Substitutions in a nanobody against a PadR family regulator

The target was a PadR family transcriptional regulator from Alphaproteobacteria.

Target sequence: MARAPNTSPQAIKLFSAMVSGANQWRHGYDLMQASGLKSGTLYPLLIRLTESDLLESQWSETEGGRPRARQVYRLTKNGISFASSLLAEECVRDLFKPVASP

Starting nanobody, numbered sequentially along the chain: QVQLQESGGGLVQPGGSLRLSCAASGRTLSNYFTSWFRQAPGKEREFVAVAIWIVDKTFYADSVQGRFTVSRDDAKNTVYLQMNSLKPEDTAVYYCAIGTFYRGRLVFSYWGQGTQVTVSS

Folding the sequences together gives this model.
Amino acid sequence: MARAPNTSPQAIKLFSAMVSGANQWRHGYDLMQASGLKSGTLYPLLIRLTESDLLESQWSETEGGRPRARQVYRLTKNGISFASSLLAEECVRDLFKPVASP
Amino acid sequence: QVQLQESGGGLVQPGGSLRLSCAASGRTLSNYFTSWFRQAPGKEREFVAVAIWIVDKTFYADSVQGRFTVSRDDAKNTVYLQMNSLKPEDTAVYYCAIGTFYRGRLVFSYWGQGTQVTVSS
């Protein structure tokens, strides 16, 4: 049975990386580091989420002496609402369980 | 490094109200989310509320929904838990915590020392 669109474990990891700095534009390689996703998983996901209007993308200005612009991504308003609700539901459920404190 | 200090606990009669404060030092709270937990004697720590500040969303445990409200004062770098219609079952040490989402998990890295709330006649 297929899971609901944009709720995969990989999407949750990406949303976790993007919610904390939701108004910041992020390069894909930064998102790989923050999410733990590899490029073969990350970039198709970025494309699908952009097509779903959960992310928006643009070409960035060249930064740090790089020879050309790179695509950057951030959550849309719809993406922030979707991601925050999904993450909160996942995390709230786990918070009700008895667990060792850090 | 963030340090958290809870205050505002005390003894209150059933039906009463208290406002707990969680003052942060070292960093602003705007880049984090804040949660309240509580632990009654002989029981495991339980979740009370979480506020995700960047998206202005707050979630509450069912046992406190409608009675407790989380808010913040950015100028004072302080988060509040307004507790209304208090019941003896709300008696516990209350802890604030801040954290981030990390790779699909909620991680609380900074905790306060706790403040005692006692609801009794």

Every structure and outcome here was computed, and none was confirmed by experiment.

We began with Arg103 to Trp, in the binder's CDR3, which was predicted to make it less potent than the starting design. A flexible, charged side chain became a bulky aromatic one, but neither design had a reliable placement on the target, so contacts could not explain the loss.

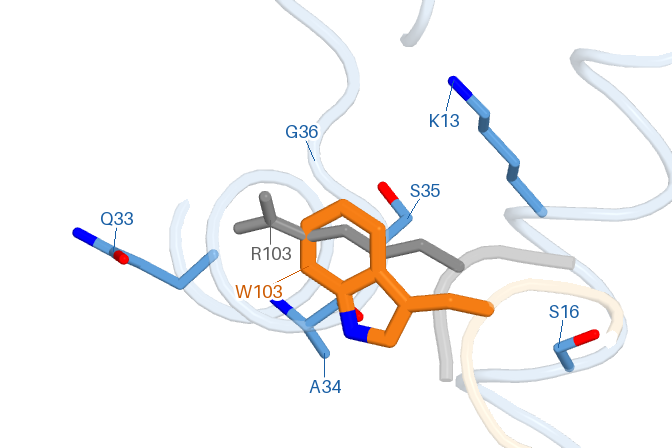
Arg103 to Trp near target Lys13, Ser16 and Gln33 to Gly36, with the old side chain gray, the new one orange and target residues blue. Throughout, dashed lines are the polar contacts of just the one model drawn; the discussion ignores those that don't recur across predictions.

Phe59 to Leu, in CDR2, was computed to be unfavorable for binding. The position stayed hydrophobic and lost its ring, again with no trustworthy complex to interpret.

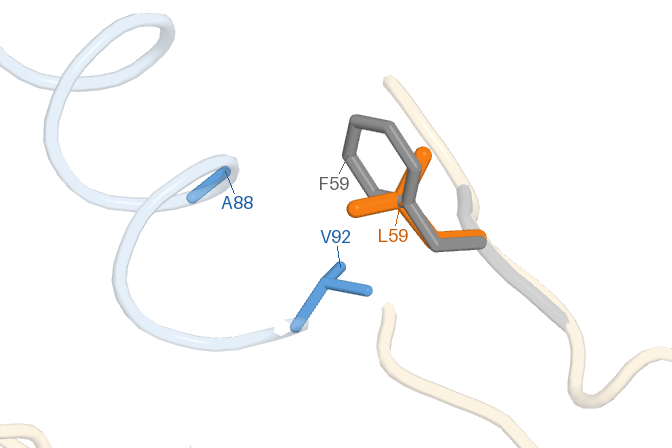
Phe59 to Leu near target Ala88 and Val92, with the old binder laid onto the new pose.

When Arg103 to Gly was set against the running best, still the starting design, the predicted advantage went to the running best. Removing the side chain left the binding mode as uncertain as before.

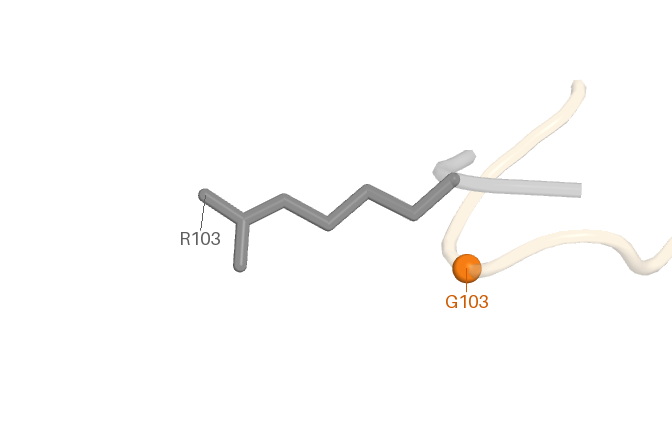
Arg103 to Gly, with the old binder laid onto the new pose and no target residue close enough to draw.

Predicted affinity after Phe101 to Leu, in CDR3, was reduced. This smaller hydrophobic residue gave no dependable pose either, so the cause remained unclear.

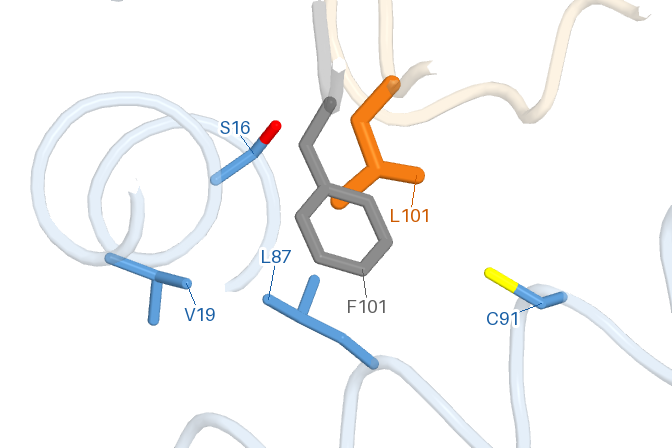
Phe101 to Leu near target Ser16, Val19, Leu87 and Cys91.

Following Leu106 to Ile, also in CDR3, the modelled complex was more stable, and this variant became the running best. Now we had a credible pose, with Ile106 against the target's helical residues Cys91, Val92 and Leu95. Isoleucine is the same size as leucine but branches closer to the backbone, so shape probably mattered, either in fitting this nonpolar patch or in steadying the loop.

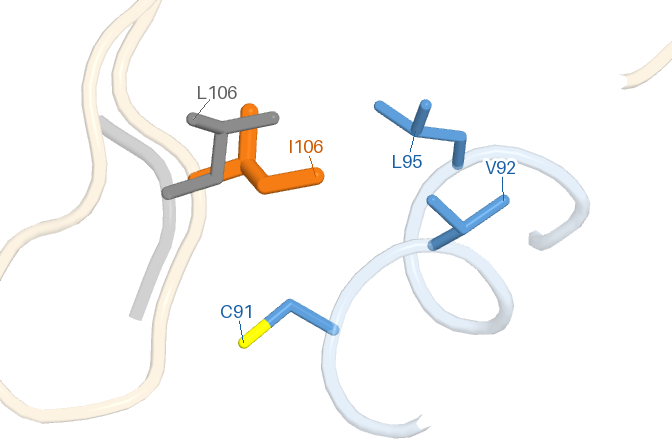
Leu106 to Ile near target Cys91, Val92 and Leu95.

On this new background, Arg103 to Gly was predicted to render the binder far less potent. The arginine had hydrogen-bonded to the backbone of target Gln33 and Ala34 and rested against Ser35. With glycine, the whole pose became uncertain. Arginine carries several hydrogen-bond donors well suited to backbone carbonyls, and it seemed to anchor the loop.

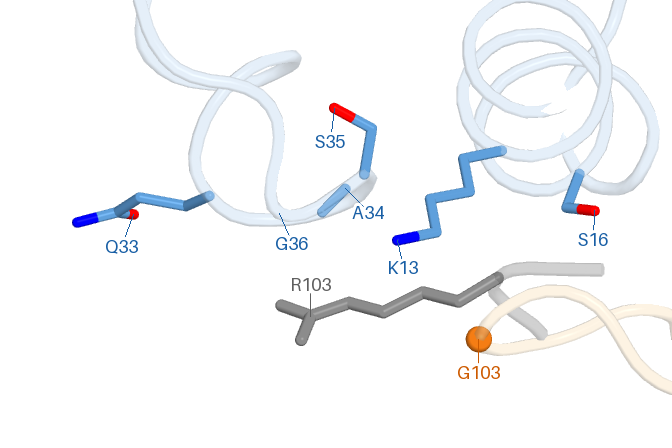
Arg103 to Gly near target Gln33, Ala34 and Ser35, with the variant laid onto the earlier pose.

Val55 to Ala, in CDR2, was predicted to be favorable for binding and was carried forward. Both residues touched target Ser84, so the differences lay elsewhere. The binder's Ile54 gained contact with target Val19 and its Lys57 with target Ser85, while its Glu44 lost target Ala100. The smaller side chain may have let CDR2 settle more closely against the helix.

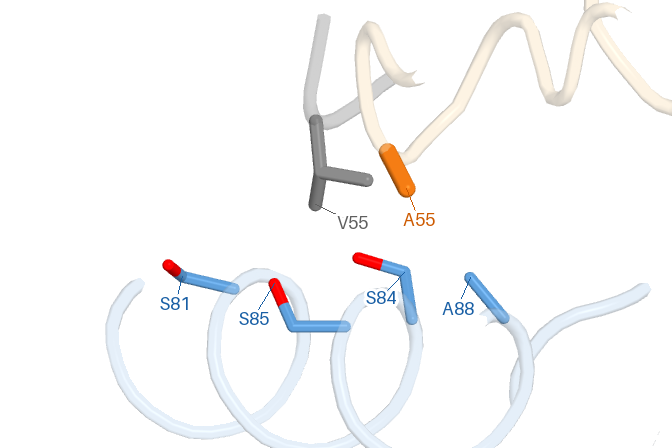
Val55 to Ala near target Ser81, Ser84, Ser85 and Ala88.

For the binder's Phe33 to Pro, in CDR1, the computed advantage went to the variant, which became the running best. Neither residue made a lasting contact with the target. The binder's Lys57 exchanged simple packing on target Ser85 for a hydrogen bond, while its Ile54 lost target Ile80 and its Ile106 lost target Val92. The benefit was presumably indirect, perhaps because proline restricted the backbone and helped position neighboring loops.

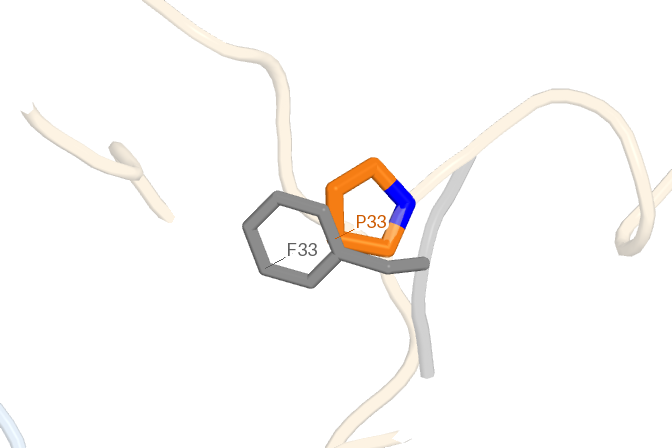
Binder Phe33 to Pro, with no target residue close enough to draw.

Modelled affinity after Arg103 to His was reduced. Histidine touched target Lys13 and Ser35 and hydrogen-bonded to the Ser35 backbone, but gave up arginine's bonds to target Gln33 and Ala34. Elsewhere, binder Ile52 lost target Val92, and binder Lys57 lost its bond to target Ser85. The shorter side chain apparently could not hold the same arrangement.

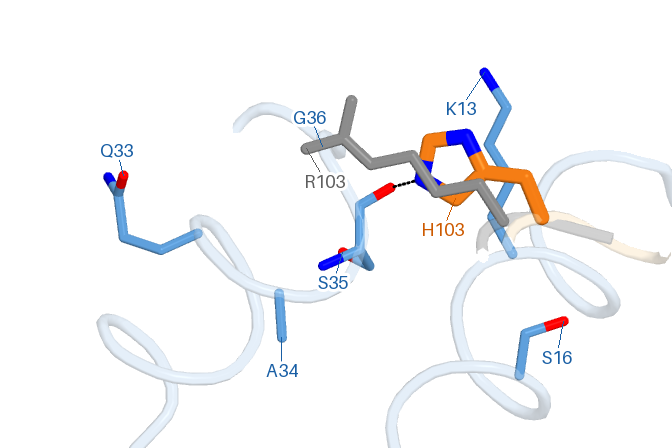
Arg103 to His near target Lys13, Gln33, Ala34 and Ser35.

Following Ile106 to Val, the complex was predicted to be much less stable. Valine still touched target Cys91, but the pose shifted. In CDR2, Ile52 lost target Val92, Ile54 lost target Ser84, and Lys57 lost its salt bridge to target Glu89. Valine branches as isoleucine does with one carbon fewer, which suggested that the site needed both the shape and the volume.

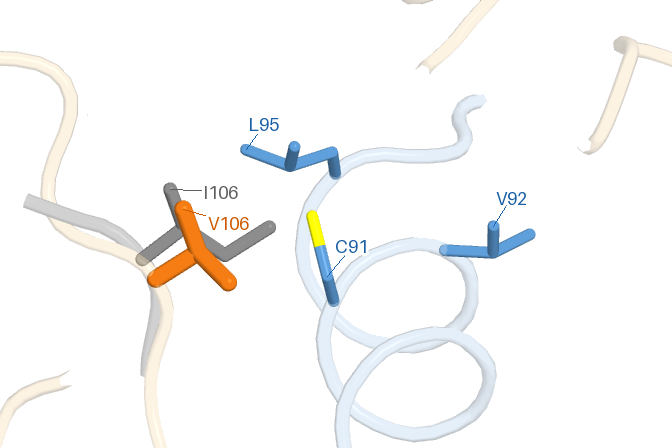
Ile106 to Val near target Cys91, Val92 and Leu95.

Phe59 to Val was expected to leave the binder less potent than the running best. The ring had covered target Ala88 and Val92, whereas valine reached only Val92. Binder Ile52 also lost that same target valine, and binder Lys57 no longer bonded to target Ser85. As leucine had also fared worse here, a broad aromatic face seemed the better match for this surface.

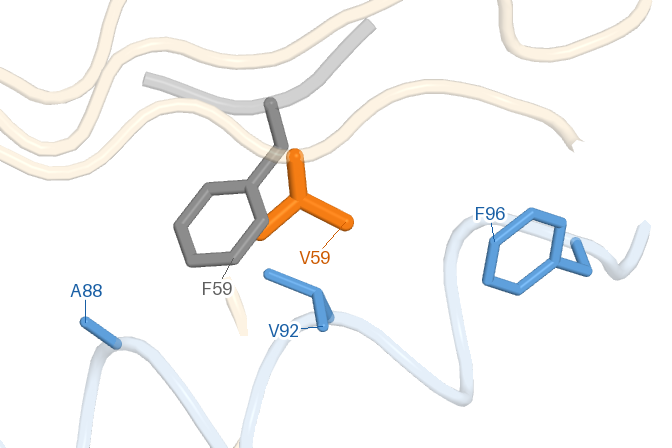
Phe59 to Val near target Ala88, Val92 and Phe96.

Phe101 to Ala was strongly unfavorable for predicted binding. The phenylalanine had touched target Ser16, Val19, Leu87 and Cys91, bridging two helical stretches far apart in sequence. With only a methyl group there, no reliable pose remained. Together with the earlier leucine result, this suggested a site that needed a large ring to fill it.

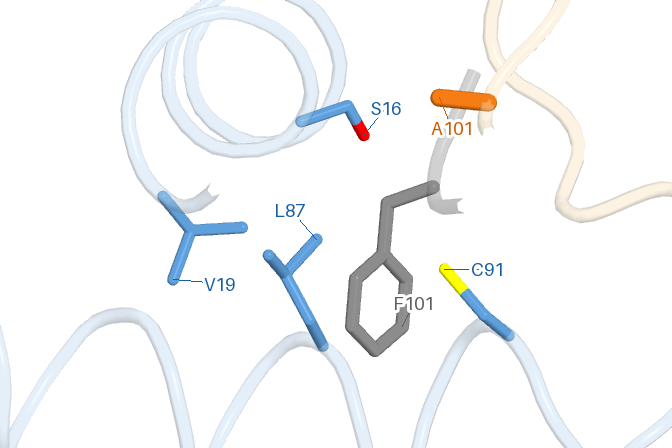
Phe101 to Ala near target Ser16, Val19, Leu87 and Cys91, with the variant laid onto the earlier pose.

Phe108 to Leu, in CDR3, roughly tied with the running best in predicted binding and was not kept. Both side chains lay against target Leu95, and the variant added contacts from binder Glu44 to target Pro98 and from binder Ile106 to target Val92. Here a nonpolar side chain seemed sufficient without a ring, and the extra contacts brought no clear gain.

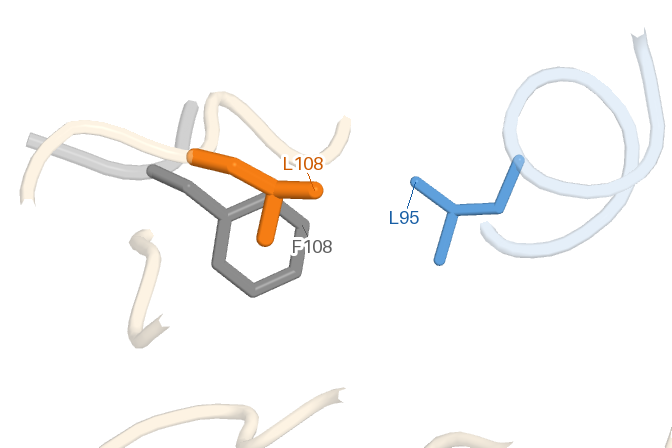
Phe108 to Leu near target Leu95.

Computed affinity after Lys57 to Arg, in CDR2, was essentially unchanged, so lysine stayed. Arginine preserved the salt bridge to target Glu89 but dropped the hydrogen bond to target Ser85. The charge pairing was therefore probably the more important of the two.

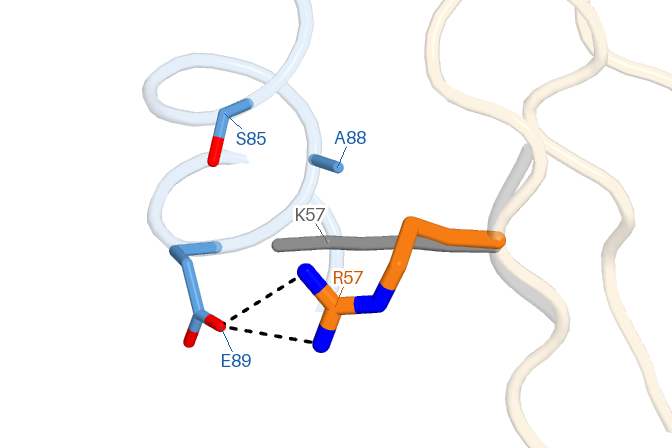
Lys57 to Arg near target Ser85, Ala88 and Glu89.

Following Ile106 to Tyr, the modelled complex was far less stable. Where isoleucine had nestled against target Cys91, tyrosine left no convincing pose. Its large ring and polar hydroxyl were probably a poor fit for a snug, nonpolar site where even leucine and valine had fallen short.

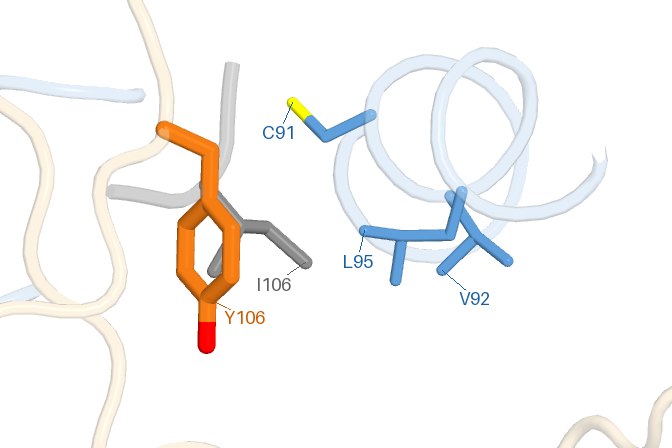
Ile106 to Tyr near target Cys91, Val92 and Leu95, with the variant laid onto the earlier pose.

Ala55 to Thr was predicted to make the binder much less potent. Threonine still touched target Ser84, but binder Ile54 lost target Val19 and binder Lys57 lost its bond to target Ser85. Threonine is shaped much like the valine that originally sat here, so both results pointed to little room for a branched side chain.

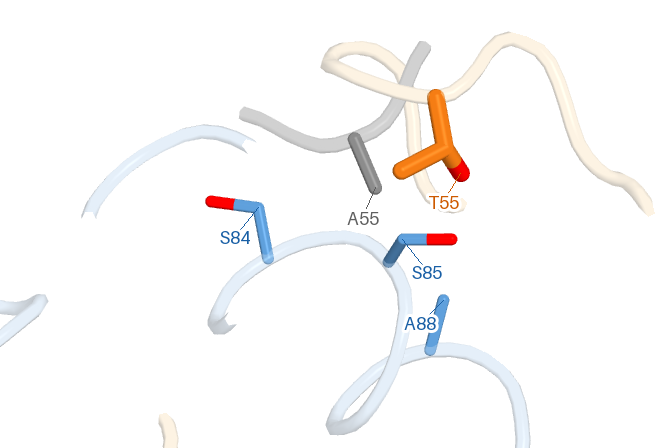
Ala55 to Thr near target Ser84, Ser85 and Ala88.

Ile52 to Met, in CDR2, was computed to be highly unfavorable for binding. Isoleucine had contacted target Ala88 and Val92, while methionine kept only Ala88. Binder Trp53 gained target Val19, but binder Ala55 lost target Ser84 and binder Lys57 lost its salt bridge to target Glu89. The longer, more flexible chain may have displaced the loop along the helix.

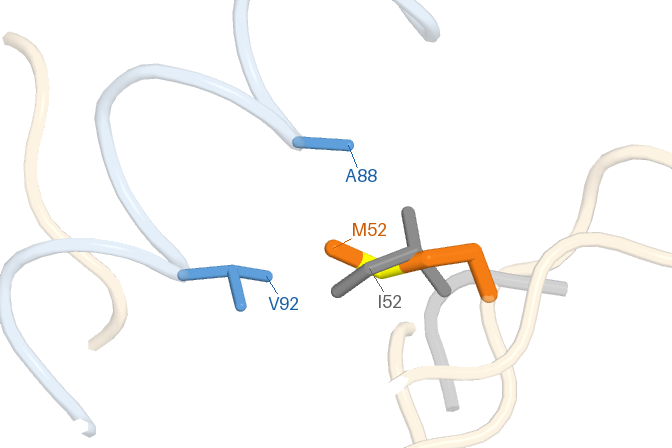
Ile52 to Met near target Ala88 and Val92.

Between Tyr102 to Phe, in CDR3, and the running best, predicted binding was about even, and tyrosine was retained. Either ring only grazed target Ser16 and Ala34, so the hydroxyl appeared to contribute little.

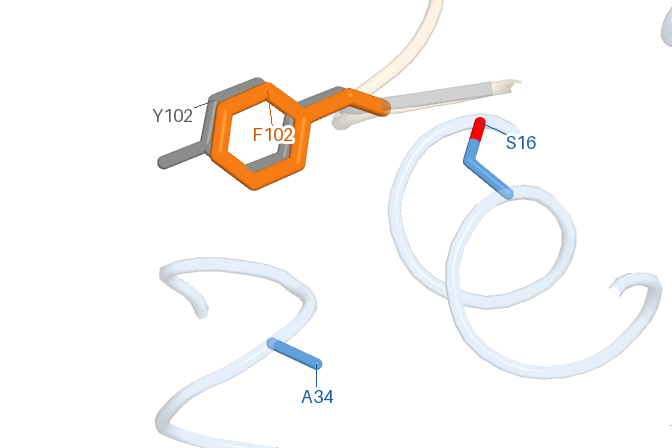
Tyr102 to Phe near target Ser16 and Ala34.

Predicted affinity after Tyr102 to Arg was sharply reduced. Arginine brushed only target Ser16, and the binder's neighboring Arg103 lost its hydrogen bond to the backbone of target Ala34. Such faint direct contacts could hardly explain so large a drop. The ring may have supported the loop, or a second positive charge may have disturbed Arg103.

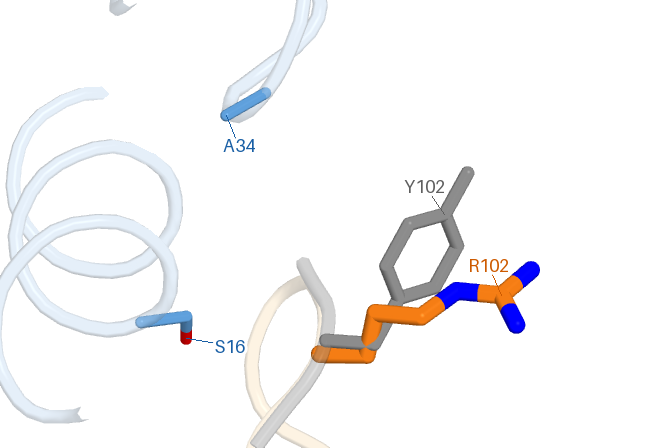
Tyr102 to Arg near target Ser16 and Ala34.

The best design overall thus carried Leu106 to Ile, Val55 to Ala and Phe33 to Pro. It was predicted to bind far better than the starting nanobody, with a confidently modelled interface.

Its sequence was: QVQLQESGGGLVQPGGSLRLSCAASGRTLSNYPTSWFRQAPGKEREFVAVAIWIADKTFYADSVQGRFTVSRDDAKNTVYLQMNSLKPEDTAVYYCAIGTFYRGRIVFSYWGQGTQVTVSS

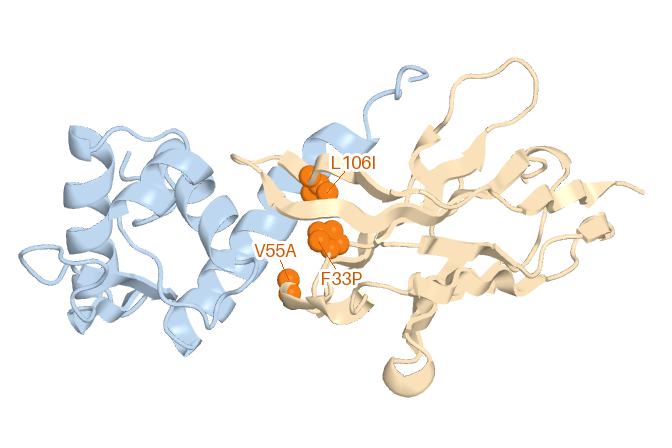
The whole final complex, with the target pale blue, the binder pale orange and side chains that differ from the start as orange spheres.

So what did this target want? The predictions favored nonpolar cover along its helical surface from Ser84 to Phe96. On the binder, that meant a large aromatic at 101 reaching across to target Val19, isoleucine at 106 against target Cys91, and isoleucine at 52 with phenylalanine at 59 over target Ala88 and Val92. Position 108 accepted phenylalanine or leucine against target Leu95. The binder's Phe47, Val50 and Ile54 added to this packing, although they were never varied.

Around that core, the predictions favored arginine at binder position 103 for the backbone of target Gln33 and Ala34, and lysine or arginine at 57 opposite target Glu89. They also favored a small alanine at 55, an aromatic ring at 102 and proline at 33. The changes to avoid were shrinking 59 or 101, replacing Arg103, branching at 55, arginine at 102, and altering the shape of 52 or 106, where even conservative substitutions carried a large predicted cost.